Recognition of ImmR by an antibody Fv

The target, the HTH-type transcriptional regulator ImmR from Bacillota: MNFKSMGQKIKRARERKGYTQEELAERVNLSVQHISVIERGIKAPRLETFLNIANELDVDADYLLADLLNVSEQLTSNELYDMMAEVSKKEKRRILEVVKVLIEMADK

The starting Fv: VH: QITLKESGPTLVKPTQTLTLTCTVSGFSLTKKAVHWIRQPPGKALEWLGVIYGEGKTNYNAAFMSRLTITKDNSKNQVVLTMNNMDPVDTATYYCARLDTEVLSFAYWGQGTLVTVSS VL: DIQMTQSPSSLSASVGDRVTITCKASQDIYFVLAWYQQKPGKAPKLLIYDATKRLTGVPDRFSGSGYGTDFTFTISSLQPEDIATYFCQQLYEIPFTFGQGTKLEIK

Folding the sequences together gives this model.
């Protein structure tokens, strides 16, 4: 198992929240060095640690695990998540309306 | 320049409460954790606990029943309080901080020796 | 708690000698180990972090190696100013724990 992709996604999510590694470590009750080990992909976090991190960073477990799962739709989910991460709430609503139209057209 | 300096009593009687102050400069207590570490004469260092930037604390379980760490961000002071002192608590007490990139204790106070005796 | 077992407890060597100190962790700490130098009456001084990396300003004769549970600290050519106690520390898991130290003397 290669955990580098998951570690990098955790790092990106932390940075988007504006947290230093020390601030994240404080919030999830780990040493800052343990956060560094996880972000570098050196070890897989235990399930409880993974959930605490995901909840603190407000990220979906599917996003963090997408490259570890054997499904092609996880790559699409990754791509959509990354594209939407920098979009304002108002712009997300506009995009959602376009997505709804595209979905309706596909059913026809 | 990052500095830390411990101050407080050097002699405490058994059963009394120790209060030590760590005064910091060159960084903000709202952004960086400060740790307390002690060293009994001729023995290994012992990590006591930490107070983080947002005020959360973690204590070594061996001491947590009698240990409190607090801070005043505006005074740049971190305070160690240890109840029910015993002669085995005789040690040099340090405050210390991790370096941000190195993630190891690069910054230490000079230490203060606290002797616990009748 | 993670126990750090350090050996030897004391060591006597001549100027120019190669000195080796070992540290063993009771569980996997990956690379999360630091080495310190402490002279009498002084605070510890960080020399090596992440098991192998020298802090800026630390002479090249100091080095560290190891990963997982077994770590080694080496002084390639002992100098008179290297008289001190040396000890390791794990920082992987709270409570952080330290080796008992190796007192280094020059004959």
């Amino acid at each position: 198992m290669n955990f580098k992709s998951m570690g990098q996604k955790i790092k990106r999510a932390r940075e988007r929240k504006g947290y230093t590694q020390e601030e994240l470590a404080e919030r999830v009750n780990l040493s800052v060095q343990h956060i560094s080990v996880i972000e570098r992909g050196i070890k897989a976090p235990r399930l409880e640690t993974f959930l605490n991190i995901a909840n603190e960073l407000d990220v979906d477990a599917d996003y963090l695990l997408a490259d570890l799962l054997n499904v092609s739709e996880q790559l699409t989910s990754n791509e959509l998540y990354d594209m939407m991460a920098e979009v304002s709430k108002k712009e997300k609503r506009r995009i959602l309306e376009v997505v709804k139209v595209l979905i309706e057209m596909a059913d026809k | 320049q990052i500095t830390l300096k411990e101050s407080g009593p050097t002699l405490v009687k058994p059963t009394q409460t120790l209060t030590l102050t760590c005064t910091v400069s060159g960084f903000s207590l709202t952004k960086k954790a400060v740790h307390w570490i002690r060293q009994p004469p001729g023995k290994a260092l012992e990590w006591l606990g930490v107070i983080y930037g947002e005020g959360k604390t973690n204590y070594n379980a061996a001491f947590m029943s009698r240990l409190t760490i607090t801070k005043d961000n505006s005074k740049n002071q971190v305070v160690l309080t240890m109840n029910n002192m015993d002669p085995v608590d005789t040690a040099t007490y340090y405050c210390a901080r991790l370096d941000t990139e190195v993630l190891s204790f690069a910054y230490w106070g000079q230490g203060t020796l606290v002797t616990v005796s009748s | 708690d993670i126990q750090m077992t350090q050996s030897p407890s004391s060591l006597s060597a001549s100027v120019g000698d190669r000195v080796t100190i070992t540290c063993k962790a009771s569980q996997d700490i990956y690379f999360v180990l630091a080495w310190y130098q402490q002279k009498p009456g002084k605070a510890p001084k960080l020399l090596i972090y992440d098991a192998t990396k020298r802090l800026t300003g630390v002479p090249d004769r100091f080095s560290g190696s190891g990963y997982g549970t077994d770590f080694t600290f080496t002084i390639s050519s002992l100098q008179p100013e290297d008289i001190a106690t040396y000890f390791c520390q794990q920082l992987y898991e709270i409570p952080f724990t330290f080796g008992q130290g190796t007192k280094l003397e020059i004959k």

The site covered two target helices and their adjoining loops. The heavy chain faced Glu22 and Glu26 on the first helix, while the light chain reached from Ser31 along the second to Ile42 and Lys43. Numbering is sequential along each chain, and residues without a heavy-chain or light-chain label belong to the target. All structures and outcomes were computed, and none was tested experimentally. The starting Fv served as the first lead.

Trial 1. Here heavy-chain A33S+K56R lowered predicted binding. Heavy-chain Ala33 had made a backbone hydrogen bond to Glu22, and heavy-chain Lys56 had hydrogen-bonded to Glu26 and Asn29. The variant could not be placed reliably, and neither mutation could be blamed alone.

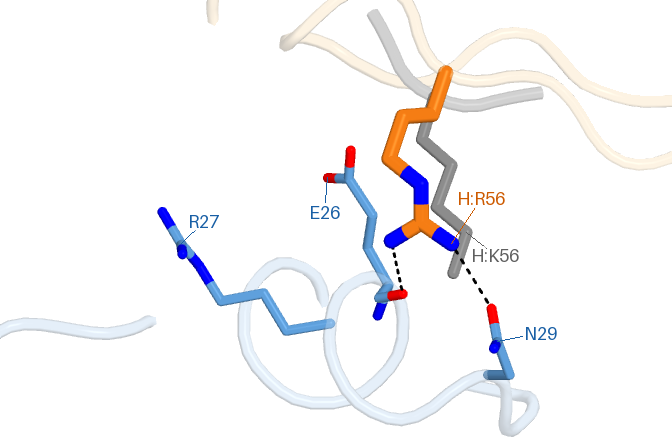
Heavy-chain K56R, with the old side chain gray, the new one orange, and target Glu26, Arg27 and Asn29 blue. Only one of the repeated predictions is pictured each time, with dashes for its possible hydrogen bonds; only those that persist from model to model count as bonds in the text.

Trial 2. Light-chain Y30T left the modelled hold on the target looser than the current lead's. The tyrosine had rested against Ile42 and Lys43. The new arrangement was uncertain, but threonine was probably too short to cover that loop.

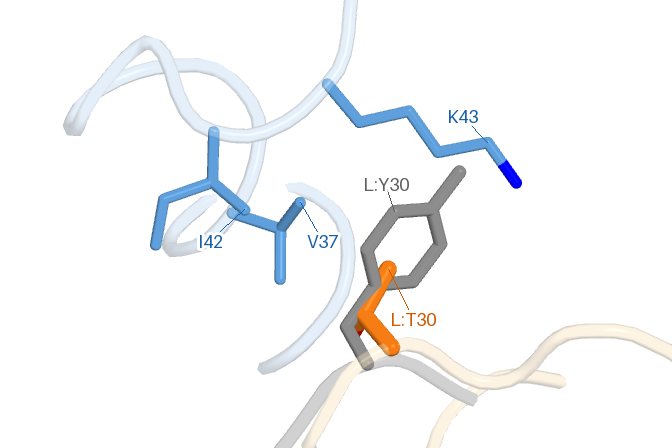
Light-chain Y30T beside target Val37, Ile42 and Lys43.

Trial 3. When introduced into this binder, light-chain Y30W+L91D greatly impaired predicted binding. The pair replaced the ring against Ile42 and Lys43 and the leucine against Gln33. No dependable structure emerged; extra bulk, a partly buried carboxylate or both may have been responsible.

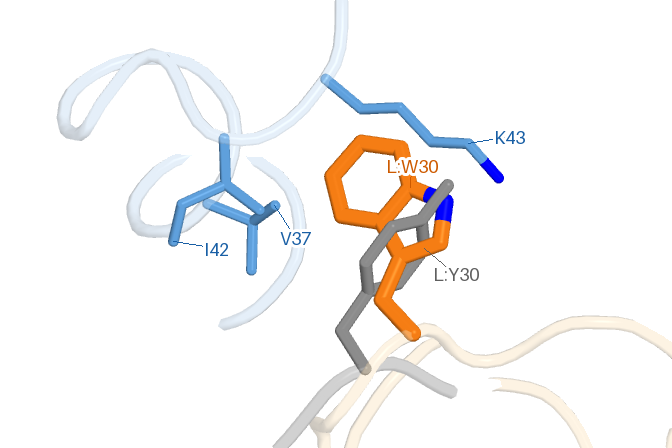
Light-chain Y30W beside target Val37, Ile42 and Lys43.

Trial 4. Here heavy-chain K56R + light-chain Y92S sharply lowered computed binding. Light-chain Tyr92 had lain against His34 and Val37 and hydrogen-bonded to His34 and Lys43. The variant's placement was unresolved, but the steeper fall than in trial 1, which shared the arginine, suggested that serine left too little covered.

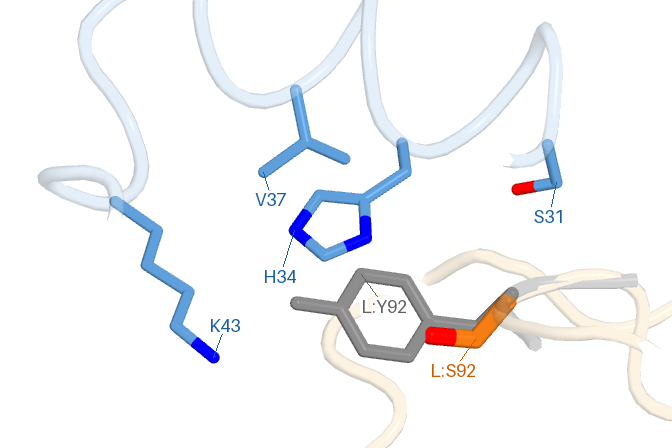
Light-chain Y92S with target Ser31, His34, Val37 and Lys43.

Trial 5. Heavy-chain L103S left the predicted hold far looser. This CDR-H3 leucine had nestled against Val32 and Gln33, with a backbone hydrogen bond to the latter. Although the new geometry was unclear, small, polar serine probably could not replace its nonpolar surface.

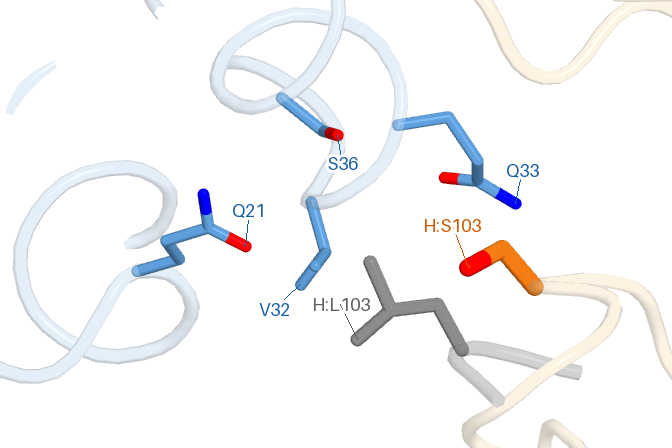
Heavy-chain L103S with target Gln21, Val32, Gln33 and Ser36.

Trial 6. Introduced alone, heavy-chain Y52N severely impaired modelled binding. The CDR-H2 tyrosine had leaned on Glu26. The variant had no trustworthy placement, but the result suggested that this helix needed a broad ring against it.

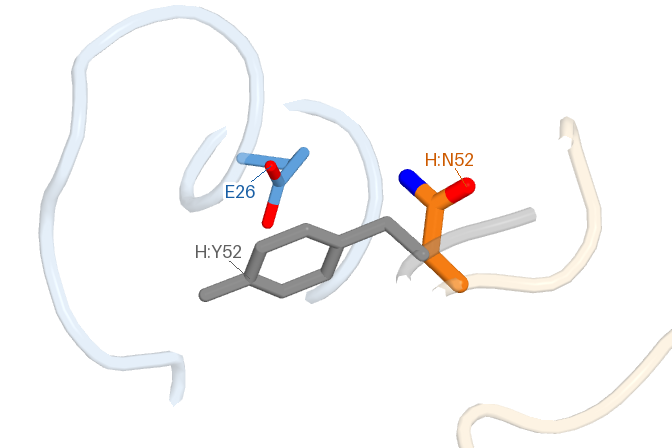
Heavy-chain Y52N beside target Glu26.

Trial 7. Here heavy-chain K32H + light-chain L91Y lowered expected binding. The lysine had only grazed Glu22, whereas the leucine had pressed against Gln33. Lost positive charge or crowding by tyrosine was plausible, but the modelled complex was too uncertain to distinguish them.

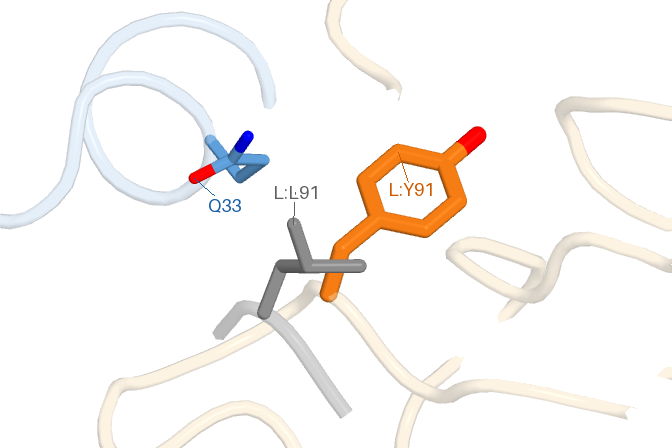
Light-chain L91Y beside target Gln33.

Trial 8. Light-chain Y30D left the computed hold much looser than the current lead's. No reliable complex was obtained. Any attraction to Lys43 apparently failed to make up for removing the ring from that residue and Ile42.

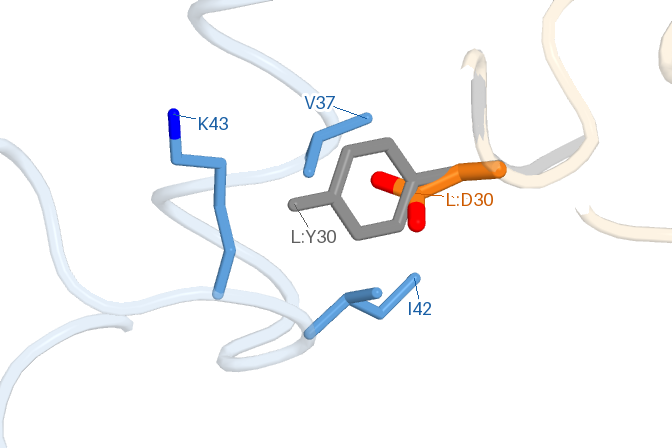
Light-chain Y30D, overlaid on the earlier design's pose, with target Val37, Ile42 and Lys43.

Trial 9. In this binder, heavy-chain E54S had essentially no effect on predicted binding and was not kept. The glutamate had formed a salt bridge with Arg27 but sat near acidic Glu23 and Glu26. Serine hydrogen-bonded to Glu26, while heavy-chain Lys56 lost a backbone bond there. Relieved repulsion may have balanced lost attraction.

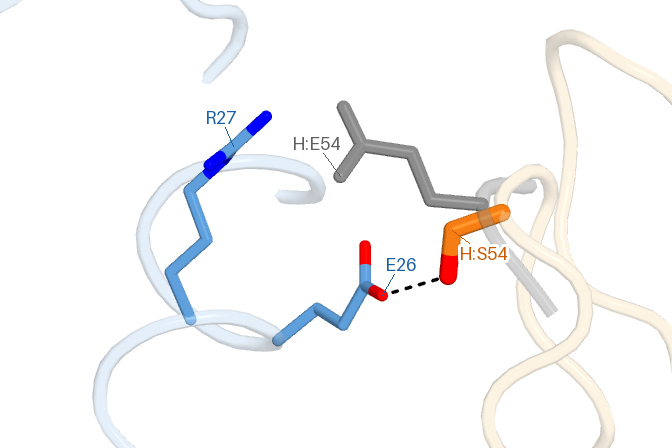
Heavy-chain E54S with target Glu26 and Arg27.

Trial 10. Here heavy-chain Y52H + light-chain L91I lowered modelled binding, so the starting Fv remained the current lead. The pair shrank the ring that had met Glu26 and shifted the side-chain branch beside Gln33. Either could have spoiled the fit, and the new contacts were undetermined.

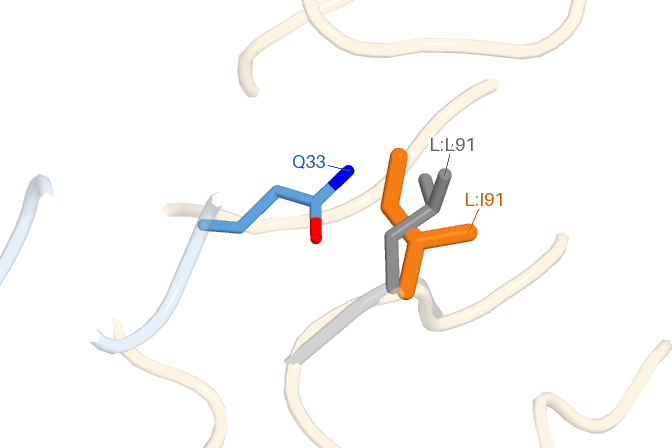
Light-chain L91I beside target Gln33.

Trial 11. Heavy-chain Y52W left the predicted hold far tighter, and the variant became the current lead. Where tyrosine had met only Glu26, tryptophan spanned Glu22, Ala25 and Glu26. Heavy-chain Gly53 and Gly55 gained backbone hydrogen bonds to Glu26, although light-chain Leu91 lost its bond to Ser31. The larger indole probably covered successive helical turns and seated CDR-H2 more closely.

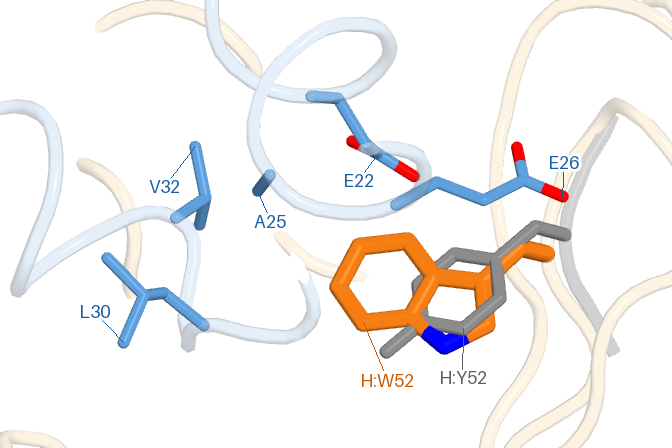
Heavy-chain Y52W with target Glu22, Ala25, Glu26, Leu30 and Val32.

Trial 12. When introduced together, light-chain F31I+F96Y improved computed binding, and both were carried forward. Light-chain Ile31 retained contact with Ile42 but gave up Val37 and Arg40. Light-chain Tyr96 traded contact with Ser31 for packing and a hydrogen bond at Gln33, and light-chain Tyr92 exchanged packing at Val37 for Lys43. The added hydroxyl may have helped, but its contribution was not isolated.

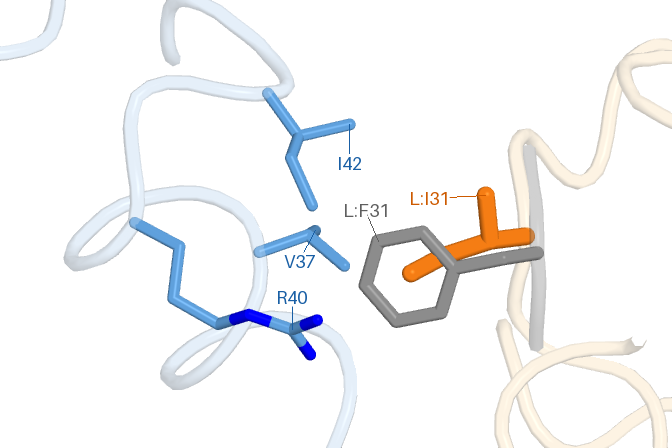
Light-chain F31I with target Val37, Arg40 and Ile42.

Trial 13. Here light-chain D50W+Y92R greatly lowered predicted binding. The aspartate had formed a salt bridge with Arg40, and the tyrosine had covered His34 and Lys43. The variant's position was doubtful, but removing an ion pair and adding positive charge near Lys43 were both plausible costs.

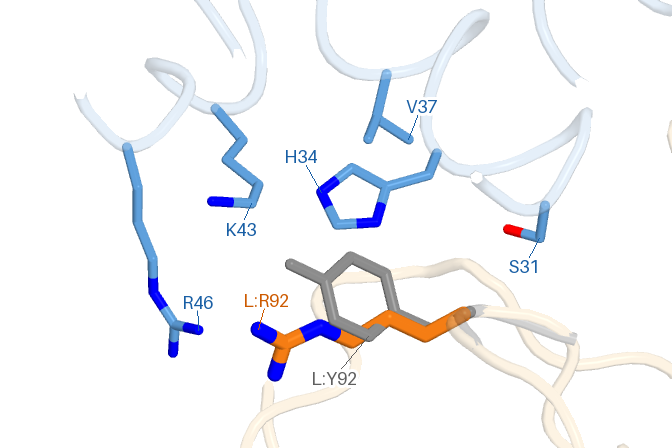
Light-chain Y92R, overlaid on the earlier design's pose, with target His34, Lys43 and Arg46.

Trial 14. Heavy-chain W52Y+E54N left the modelled hold looser than the current lead's. Tyrosine reached Glu22 and Glu26 but missed Ala25, while asparagine merely brushed Glu26 and lacked the bridge to Arg27. Heavy-chain Lys56 gained a salt bridge to Glu26, but heavy-chain Lys32 lost its own to Glu22. Trial 11 pointed to the smaller ring as a likely cause.

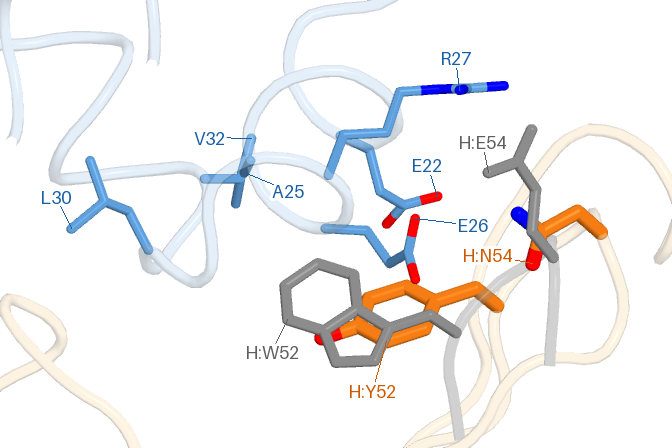
Heavy-chain W52Y+E54N with target Glu22, Ala25, Glu26 and Arg27.

Trial 15. Introduced into the current lead, heavy-chain E54D + light-chain Y92F had little effect on expected binding, and neither was retained. Aspartate stayed near the like charge of Glu26 without bridging to Arg27. Phenylalanine still covered His34 and Lys43 but lost the hydrogen bond to His34. The hydroxyl seemed dispensable, though gains elsewhere, including a salt bridge from heavy-chain Lys56 to Glu26, may have compensated.

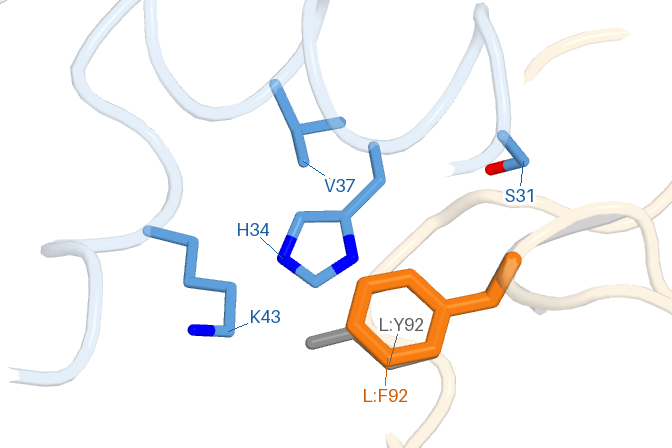
Light-chain Y92F with target Ser31, His34, Val37 and Lys43.

Trial 16. Here light-chain Y30Q sharply lowered computed binding. Glutamine still lay against Ile42 and Lys43. Elsewhere, light-chain Tyr92 lost its hydrogen bond to His34, and the heavy chain lost some packing at Glu22 while gaining some at Val32. These shifts did not readily explain so large a fall.

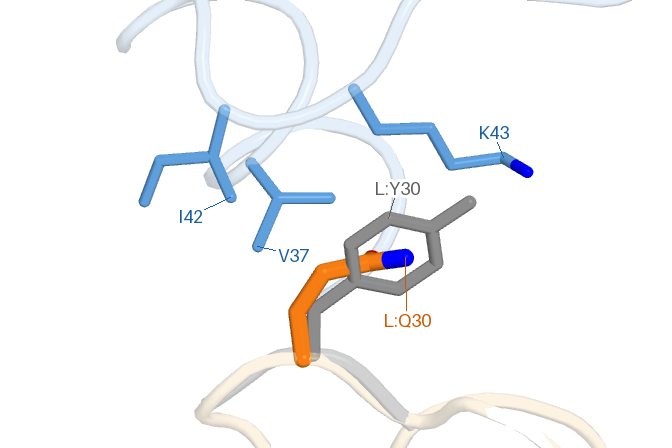
Light-chain Y30Q beside target Val37, Ile42 and Lys43.

Trial 17. Heavy-chain E54G + light-chain Y92L left the predicted hold tighter, giving a new lead. Glycine kept the backbone hydrogen bond to Glu26, shedding both the repulsion there and the bridge to Arg27. Leucine preserved packing at His34 and the backbone bond to Ser31, but neither hydrogen-bonded to His34 nor reached Lys43. Light-chain Leu91 regained its backbone bond to Ser31. Either mutation may have let the loops settle better.

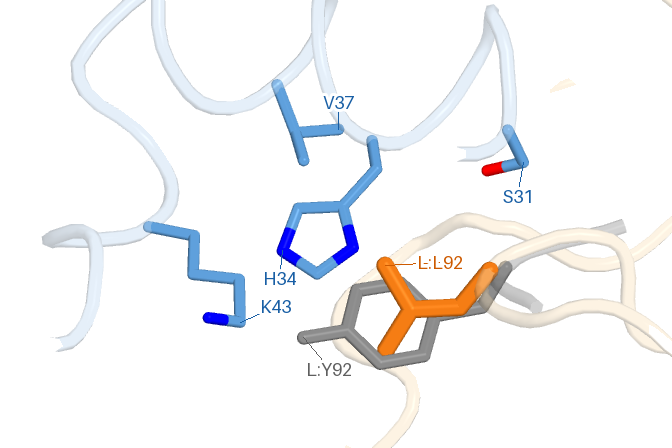
Light-chain Y92L with target Ser31, His34, Val37 and Lys43.

Trial 18. When introduced into this binder, heavy-chain W52F + light-chain I31D impaired modelled binding. Phenylalanine kept Glu26 but lost Glu22 and Ala25. The aspartate left Ile42 for a salt bridge with Arg40, while light-chain Asp50 lost its bridge to that residue. The pair apparently sacrificed packing only to swap ionic partners.

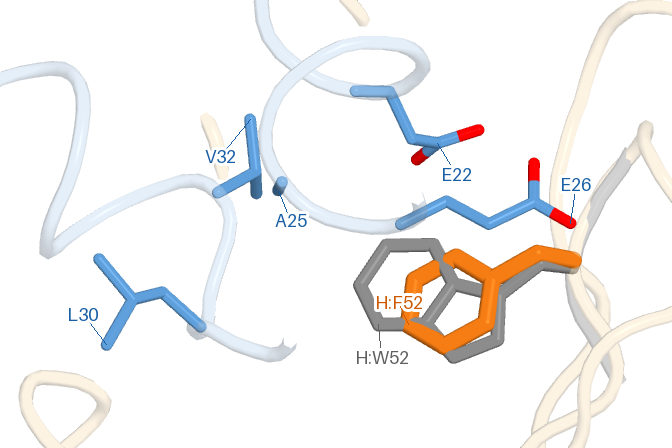
Heavy-chain W52F with target Glu22, Ala25, Glu26, Leu30 and Val32.

The best design overall was that of trial 17, carrying heavy-chain Y52W+E54G and light-chain F31I+Y92L+F96Y. Its predicted binding was far better than that of the starting Fv, and its interface was modelled with confidence.

Its sequence: VH: QITLKESGPTLVKPTQTLTLTCTVSGFSLTKKAVHWIRQPPGKALEWLGVIWGGGKTNYNAAFMSRLTITKDNSKNQVVLTMNNMDPVDTATYYCARLDTEVLSFAYWGQGTLVTVSS VL: DIQMTQSPSSLSASVGDRVTITCKASQDIYIVLAWYQQKPGKAPKLLIYDATKRLTGVPDRFSGSGYGTDFTFTISSLQPEDIATYFCQQLLEIPYTFGQGTKLEIK

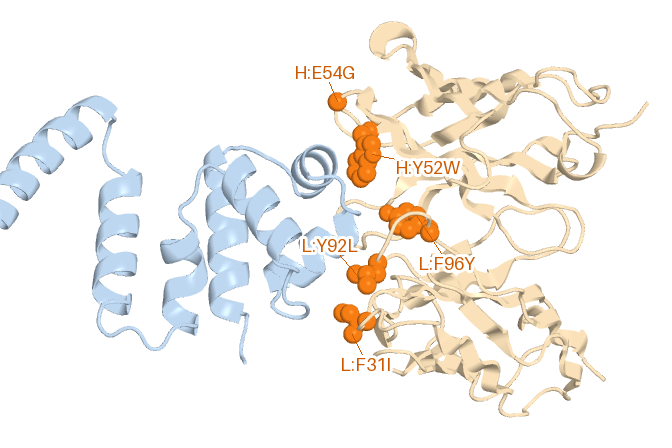
The final complex, with the target pale blue, the binder pale orange and side chains that differ from the start as orange spheres.

On this target, the predictions favored tryptophan at heavy-chain 52 across Glu22, Ala25 and Glu26, nonpolar leucine at heavy-chain 103 against Val32 and Gln33, and tyrosine at light-chain 30 over Ile42 and Lys43. Single mutations supported each of these. Paired mutations suggested, less firmly, glycine at heavy-chain 54, leucines at light-chain 91 and 92, isoleucine at light-chain 31 and a hydrogen-bonding tyrosine at light-chain 96. Backbone hydrogen bonds to Glu22, Glu26, Ser31 and Gln33 surrounded this packing, along with salt bridges from heavy-chain Lys32 to Glu22 and light-chain Asp50 to Arg40.

The predictions disfavored smaller or more polar side chains at heavy-chain 52 and 103 and light-chain 30. Variants with a charge at light-chain 91 or 92, or serine at the latter, also fared badly, though always alongside another mutation. Despite the many charges on this site, the predictions favored well-fitted rings and aliphatic side chains over charged replacements that gave up that packing.